The target was a DUF6314 domain-containing protein from Euryhalocaulis.

Target sequence: MSGGPYPVADLAAYLTGRWRLDRTMRDHRAGQTGTMTGVLEIAPDGESHAWRERAELAMGAYRGPAWRDYRLGFVTPRRAAVYFDDGRPFHELDLSDGFCRQRHDCPPDLYSGVFIAFGADRWQMRWRVRGPKKRLHIVTDLARDG

Starting binder sequence: KKKLTPEEFAKLIRELYAKYPTIDEIVEKVREEAEINVSPEELRKLVRMFGGDDPDVYISLGAKR

The predicted pose of the binder on its target:
Amino acid sequence: MSGGPYPVADLAAYLTGRWRLDRTMRDHRAGQTGTMTGVLEIAPDGESHAWRERAELAMGAYRGPAWRDYRLGFVTPRRAAVYFDDGRPFHELDLSDGFCRQRHDCPPDLYSGVFIAFGADRWQMRWRVRGPKKRLHIVTDLARDG
Amino acid sequence: KKKLTPEEFAKLIRELYAKYPTIDEIVEKVREEAEINVSPEELRKLVRMFGGDDPDVYISLGAKR
């Protein structure tokens, strides 16, 4: 299971499906940690793919459902453009080398992302977010469910 | 004060995040406009974690079960 980077030649085929999602979010301004445990499902939806996260959030005493939707447009079989649910561009994703670095500027905040495939059935997203109101480190581990 | 869906809360928080320079101001504005089911301290933590242009994460801010 461990290892990496694991090159991905057909990104659409790799991502499509259901993934167990385990996310840790560290808030370095407040010194607090949250977790999300749930599912990521990526599926064709018209001319794009839908990216649907559904999870249980735990942070301090708070417990409750949390969800998020993105859309994927595959530029080539190896590269996707990732969009927020409202159509704004977010970043790209290309795991041809098993590894991808991305940035998203949304002033005043800056998002720095790293994506690593470890094998056919496991990949990981890492985001660092920095801004005047935020300093976060987010790690999302994804294991193929099924 | 209004009862908001999680989607309406996410939109409100995103709009306030762009407008106000501090988390405390955002929290106060949320509390003025909406019924919330979490303590003010819990709301601060959630806004700090999920506010801004962070991808539209929907959370219930909802009652415990």

All structures and effects described here were computed with a structural model, and none was verified by measurement.

## Variant 1

M49W, in the binder's third helix, was expected to hurt. Methionine had rested against target M25, M59 and L136. Tryptophan kept M25 and M59, reached Q32, T33 and G34, and hydrogen-bonded to D27, but left L136. The bulky ring may have fitted this hydrophobic patch poorly despite its new contacts.

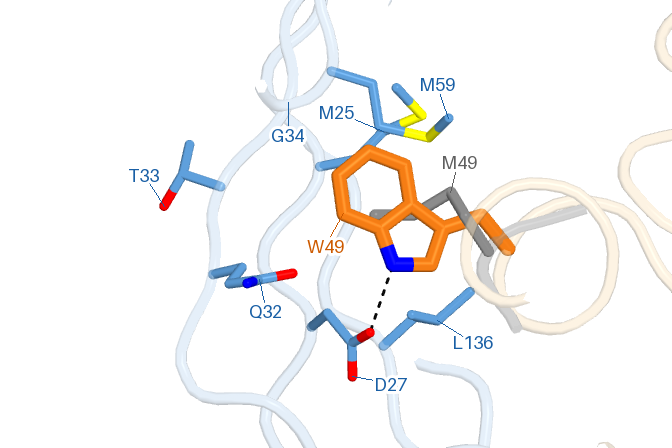
M49W near target M25, D27, M59 and L136, with the old side chain gray, the new one orange and target residues blue. In every panel, a dashed line is a polar contact in that particular model; the text counts only contacts that most of the models share.

## Variant 2

With R14E in the first helix, predicted binding was much weaker. Arginine had formed a salt bridge with target D86, though it also lay near the positive R88. The variant could not be placed reliably on the target, perhaps because attraction to D86 had become repulsion.

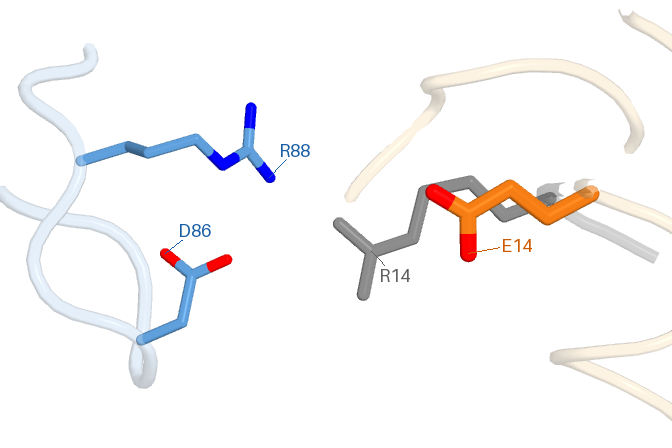
R14E beside target D86 and R88.

## Variant 3

E7Q, P21D and D54K together came out far behind in the prediction. Binder E7 and P21 had only grazed target W67 and K133, respectively, while loop residue D54 had touched target Y111 and hydrogen-bonded to it through the backbone. No dependable binding mode emerged. Lysine may have been unwelcome near target R88, but no single substitution could be blamed.

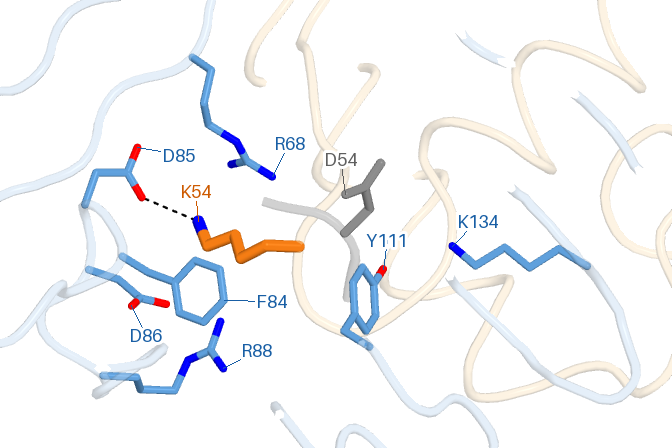
D54K with target R68, R88 and Y111.

## Variant 4

The combination of M49I, D56H and A63R was expected to be a stronger binder and became the parent sequence. Isoleucine retained target M25 and M59, exchanged L136 for D27, and made a backbone hydrogen bond to K134. In the binder's C-terminal loop, D56 had made only glancing contacts, whereas H56 hydrogen-bonded to target D85 and R88 and touched D86. Position 63 had no persistent contact before or after. A compact hydrophobe at 49 and one less negative charge near the target's aspartates were both plausible benefits, but neither was tested alone.

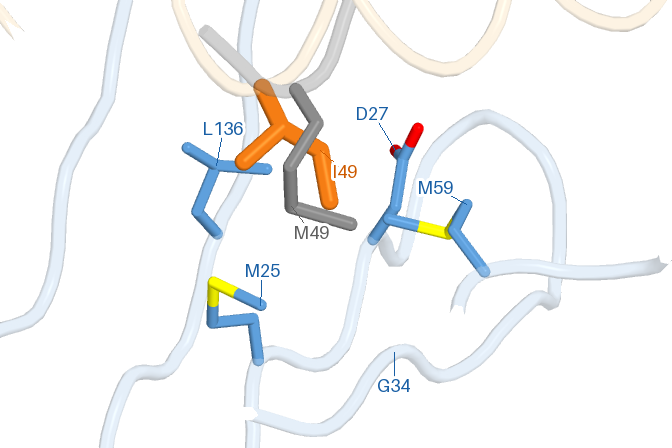
M49I among target M25, D27, M59 and L136.

## Variant 5

P55G, in the same loop, was expected to help and was carried forward. Proline had leaned on target R68, while glycine only brushed R68, Y70 and F84, and binder H56 lost its contact with target D86. The contacts did not explain the gain. A more flexible backbone may have let the loop settle better.

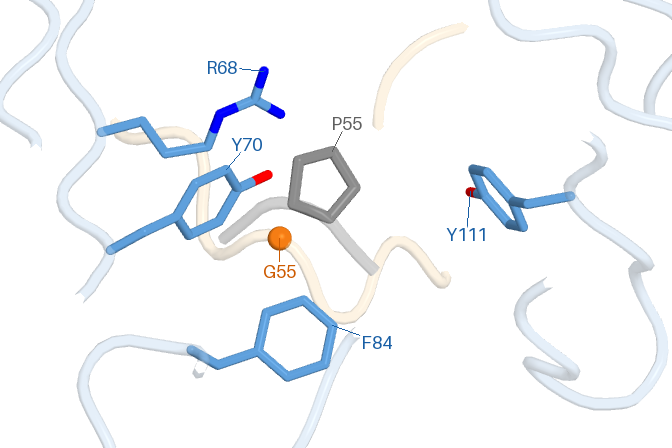
P55G near target R68, Y70 and F84.

## Variant 6

Predicted binding was much weaker for R48E, in the third helix. Arginine had lain against target D27 and formed a salt bridge with it. Glutamate put a negative charge beside that aspartate, a likely source of repulsion. Binder L46 also lost target Y62, and binder I49 lost target D27.

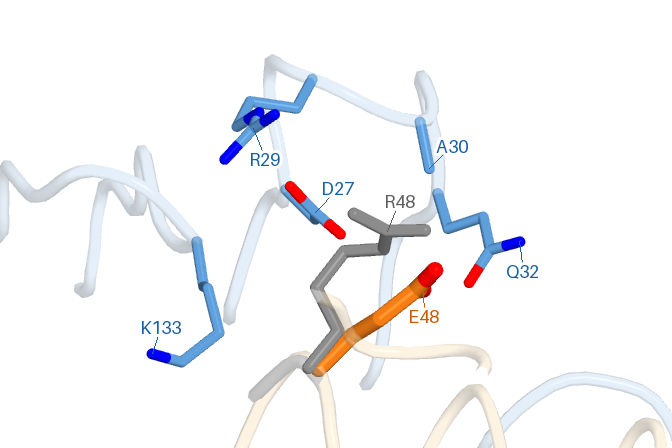
R48E with target D27, R29 and Q32.

## Variant 7

R48I came out behind in the prediction. Isoleucine made a backbone hydrogen bond to target K134 but could not replace the salt bridge to D27. Binder I49 lost its own contacts with both residues, and binder L46 again left target Y62. The penalty was smaller than for glutamate, consistent with losing an attraction without adding a repulsion.

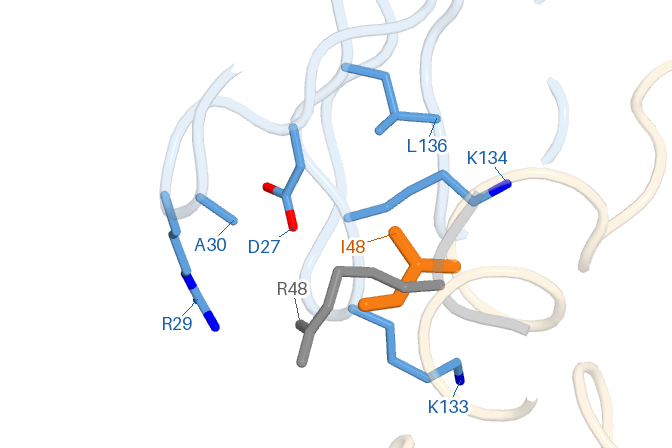
R48I with target D27, K133 and K134.

## Variant 8

Y58D, in the C-terminal loop, was expected to hurt greatly. Tyrosine had rested on target W67, paired with it backbone to backbone, and hydrogen-bonded to target D85. Aspartate still touched W67 but made neither hydrogen bond, and binder F50 lost target M25. A short acid was probably a poor partner for both the tryptophan ring and the acidic D85.

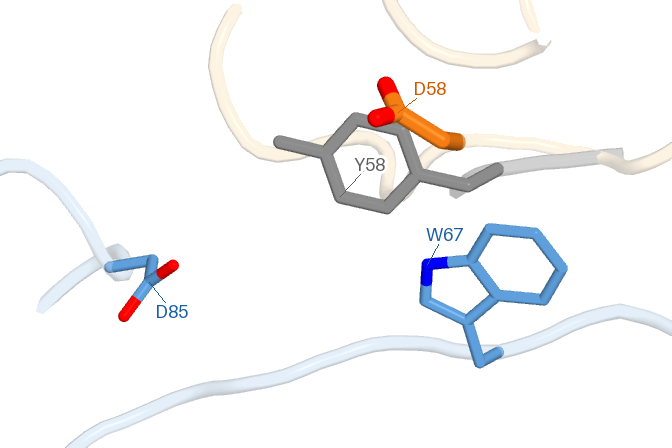
Y58D beside target W67 and D85.

## Variant 9

Y17I, in the first helix, was expected to be a far weaker binder. Tyrosine had nestled against target P108, D109, K133 and K134, with a hydrogen bond to D109 and another, involving the backbone, to K133. The model found no convincing arrangement for the variant. Isoleucine lacks both the long ring and the hydroxyl, and either may have mattered.

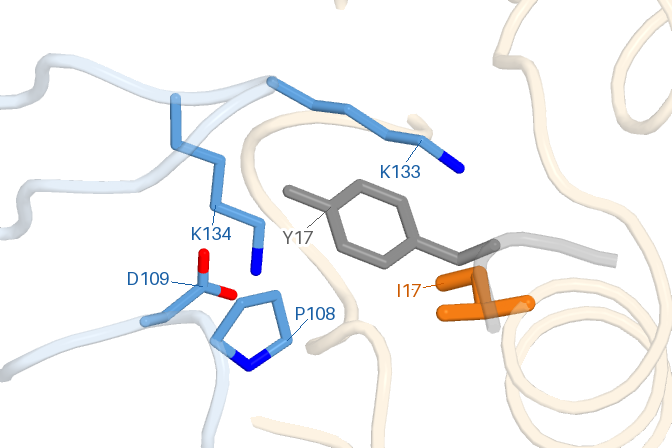
Y17I among target P108, D109, K133 and K134.

## Variant 10

E7D, also in the first helix, came out far behind in the prediction. Glutamate had just skimmed target W67, and aspartate made no lasting contact. Binder I49 also lost target D27. These small changes did not account for so large an effect, although aspartate's lower preference for helices might have contributed.

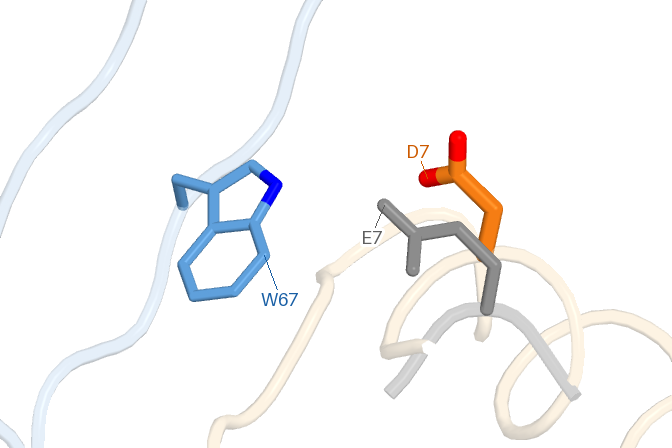
E7D near target W67.

## Variant 11

With P6F, V38Y and R48W combined, predicted binding was much weaker. Binder P6 had touched target W67, binder V38 had touched target Y62, and binder R48 had paired with target D27. With large aromatics in their place, the position of the binder was uncertain. Losing the salt bridge fitted the earlier results at 48, but crowding at the other sites could also have contributed.

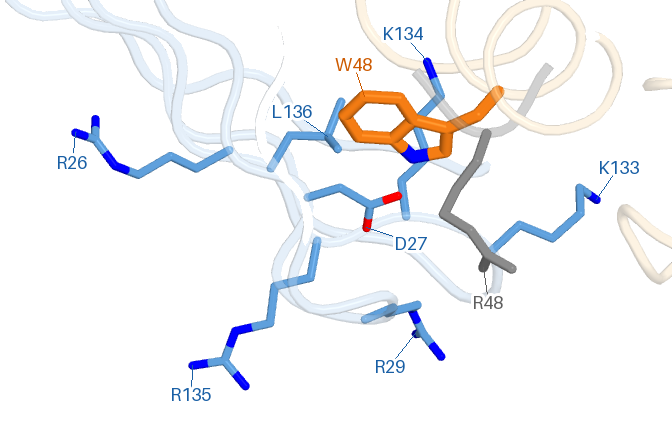
R48W, overlaid on the parent's pose, with target D27, R29 and K134.

## Variant 12

S60D, in the C-terminal loop, came out ahead in the prediction and entered the parent sequence. Serine had made a backbone hydrogen bond with target Y62, which aspartate only grazed. Meanwhile, the binder's R63 gained a hydrogen bond to the backbone of the target's R63. The benefit may therefore have come indirectly, through a repositioned tail.

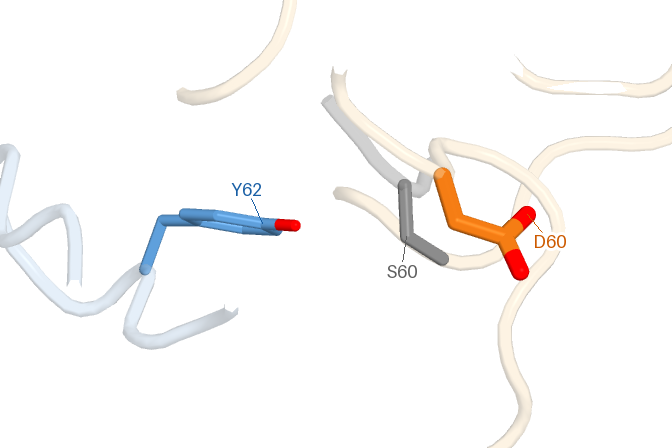
S60D beside target Y62.

## Variant 13

E42V, in the third helix, was expected to hurt. Glutamate had lain against target Y62 and hydrogen-bonded to its backbone. Valine kept the contact but had no polar group for the bond. Binder L46 also left target Y62, and binder R63 lost its new hydrogen bond, suggesting that E42 helped hold this edge of the interface in place.

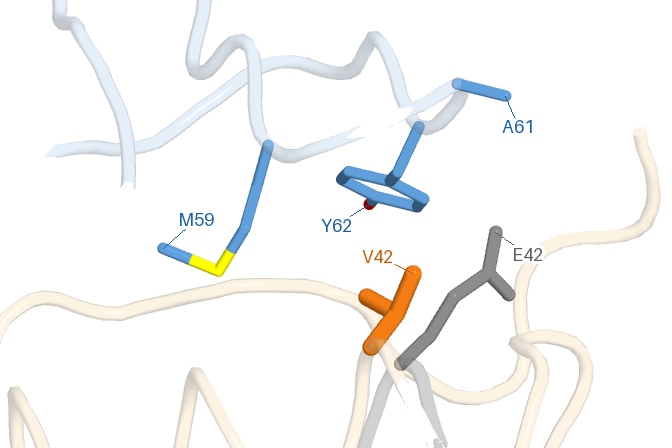
E42V with target M59, A61 and Y62.

## Variant 14

The variant carrying R14I, Y17F and D60E was expected to be a much weaker binder. In the parent, binder R14 lay near target R88 and no longer bridged to D86, binder D60 grazed target Y62, and binder Y17 hydrogen-bonded to target D109. No trustworthy complex was obtained. Removing the tyrosine hydroxyl was a plausible cause, but its effect could not be separated from the others.

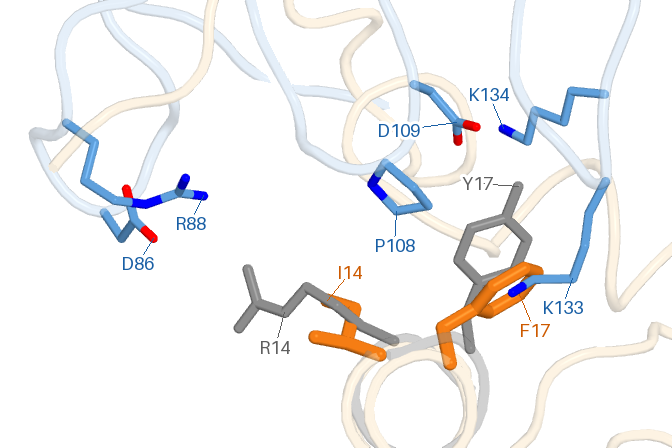
Y17F and R14I, overlaid on the parent's pose, with target D86, R88, D109 and K133.

## Variant 15

R48L gave weaker predicted binding. Arginine had touched target A30 as well as forming its salt bridge with D27. Leucine touched target D27 and Q32 but offered no charge, and binder I49 lost its contacts with target D27 and K134. As with isoleucine, a hydrophobic side chain apparently could not stand in for the ion pair.

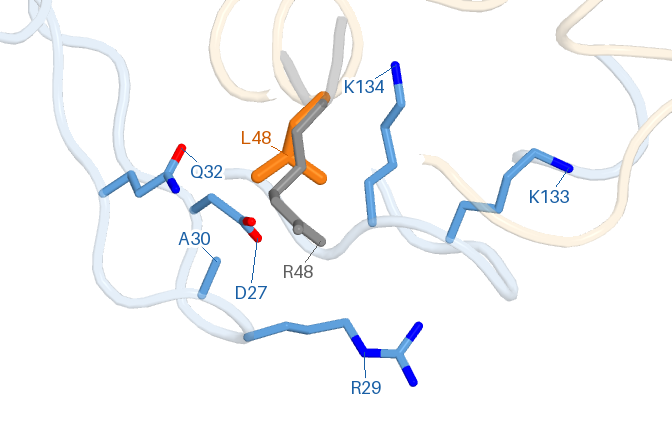
R48L with target D27, A30 and Q32.

## Variant 16

Y20K, in the loop after the first helix, was expected to hurt badly. Tyrosine had made a backbone hydrogen bond with target K133, and the variant had no well-defined placement. That contact alone did not explain the loss. The new lysine may have repelled K133, or the ring may have supported the binder's own fold.

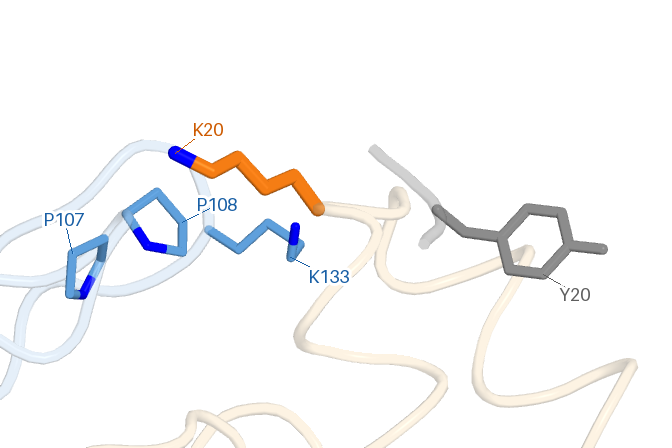
Y20K, overlaid on the parent's pose, near target P107, P108 and K133.

## Variant 17

F50L, in the third helix, came out far behind in the prediction. Phenylalanine had sat against target M25, M36 and L57, and with leucine the model could not dock the binder convincingly. Although still hydrophobic, the smaller side chain probably filled this patch less well.

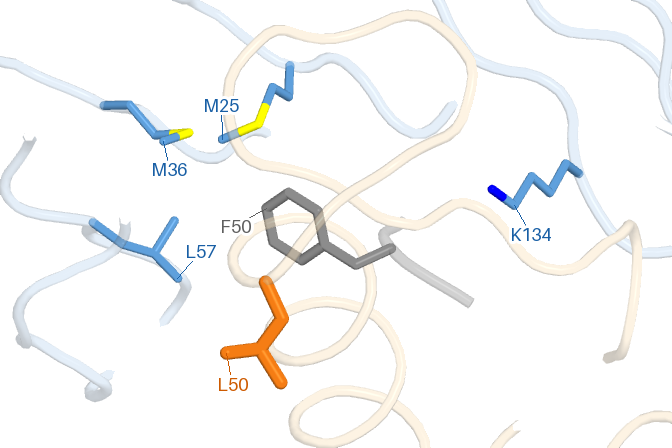
F50L, overlaid on the parent's pose, with target M25, M36 and L57.

## Final design and target preferences

Variant 12 was the best design, carrying M49I, P55G, D56H, S60D and A63R. Its interface was modelled with confidence, and its predicted binding was much stronger than that of the starting binder.

Final binder sequence: KKKLTPEEFAKLIRELYAKYPTIDEIVEKVREEAEINVSPEELRKLVRIFGGDDGHVYIDLGRKR

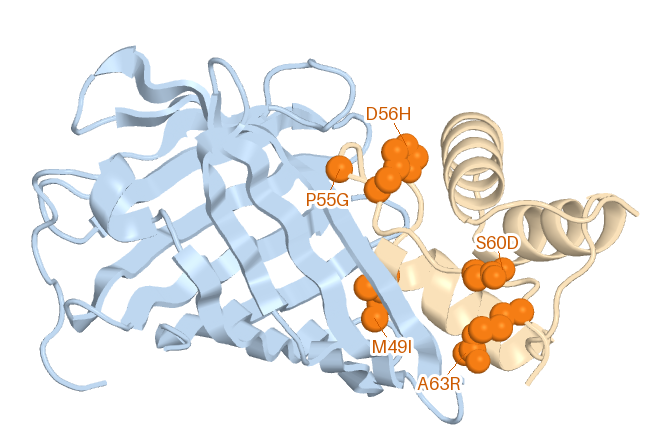
The final complex, with the target pale blue, the binder pale orange and side chains that differ from the start shown as orange spheres.

The predictions favored a third helix that covered the target's hydrophobic M25, M36, L57, M59 and L136, using phenylalanine at binder position 50 and an aliphatic side chain at 49. Polar partners flanked this patch, with binder R48 pairing with target D27 and binder E42 bonding to the backbone of target Y62. Tyrosines were preferred at binder positions 17 and 20, by the target's P108, D109 and K133 region, and at 58, against target W67 and D85.

In the C-terminal loop, the predictions favored glycine at 55 and aspartate at 60, while binder D53 and D54 ended in salt bridges with target R68 and R88, respectively. Binder H56 and R63 arrived together with I49, so their individual value remained unknown.

The predictions argued against an acid at binder positions 14, 48 or 58, a hydrophobe at 42 or 48, tryptophan at 49, and replacing the rings at 17, 20 or 50. Even shortening the lightly engaged binder E7 was costly, so sparse contact did not mean that a position was free to change.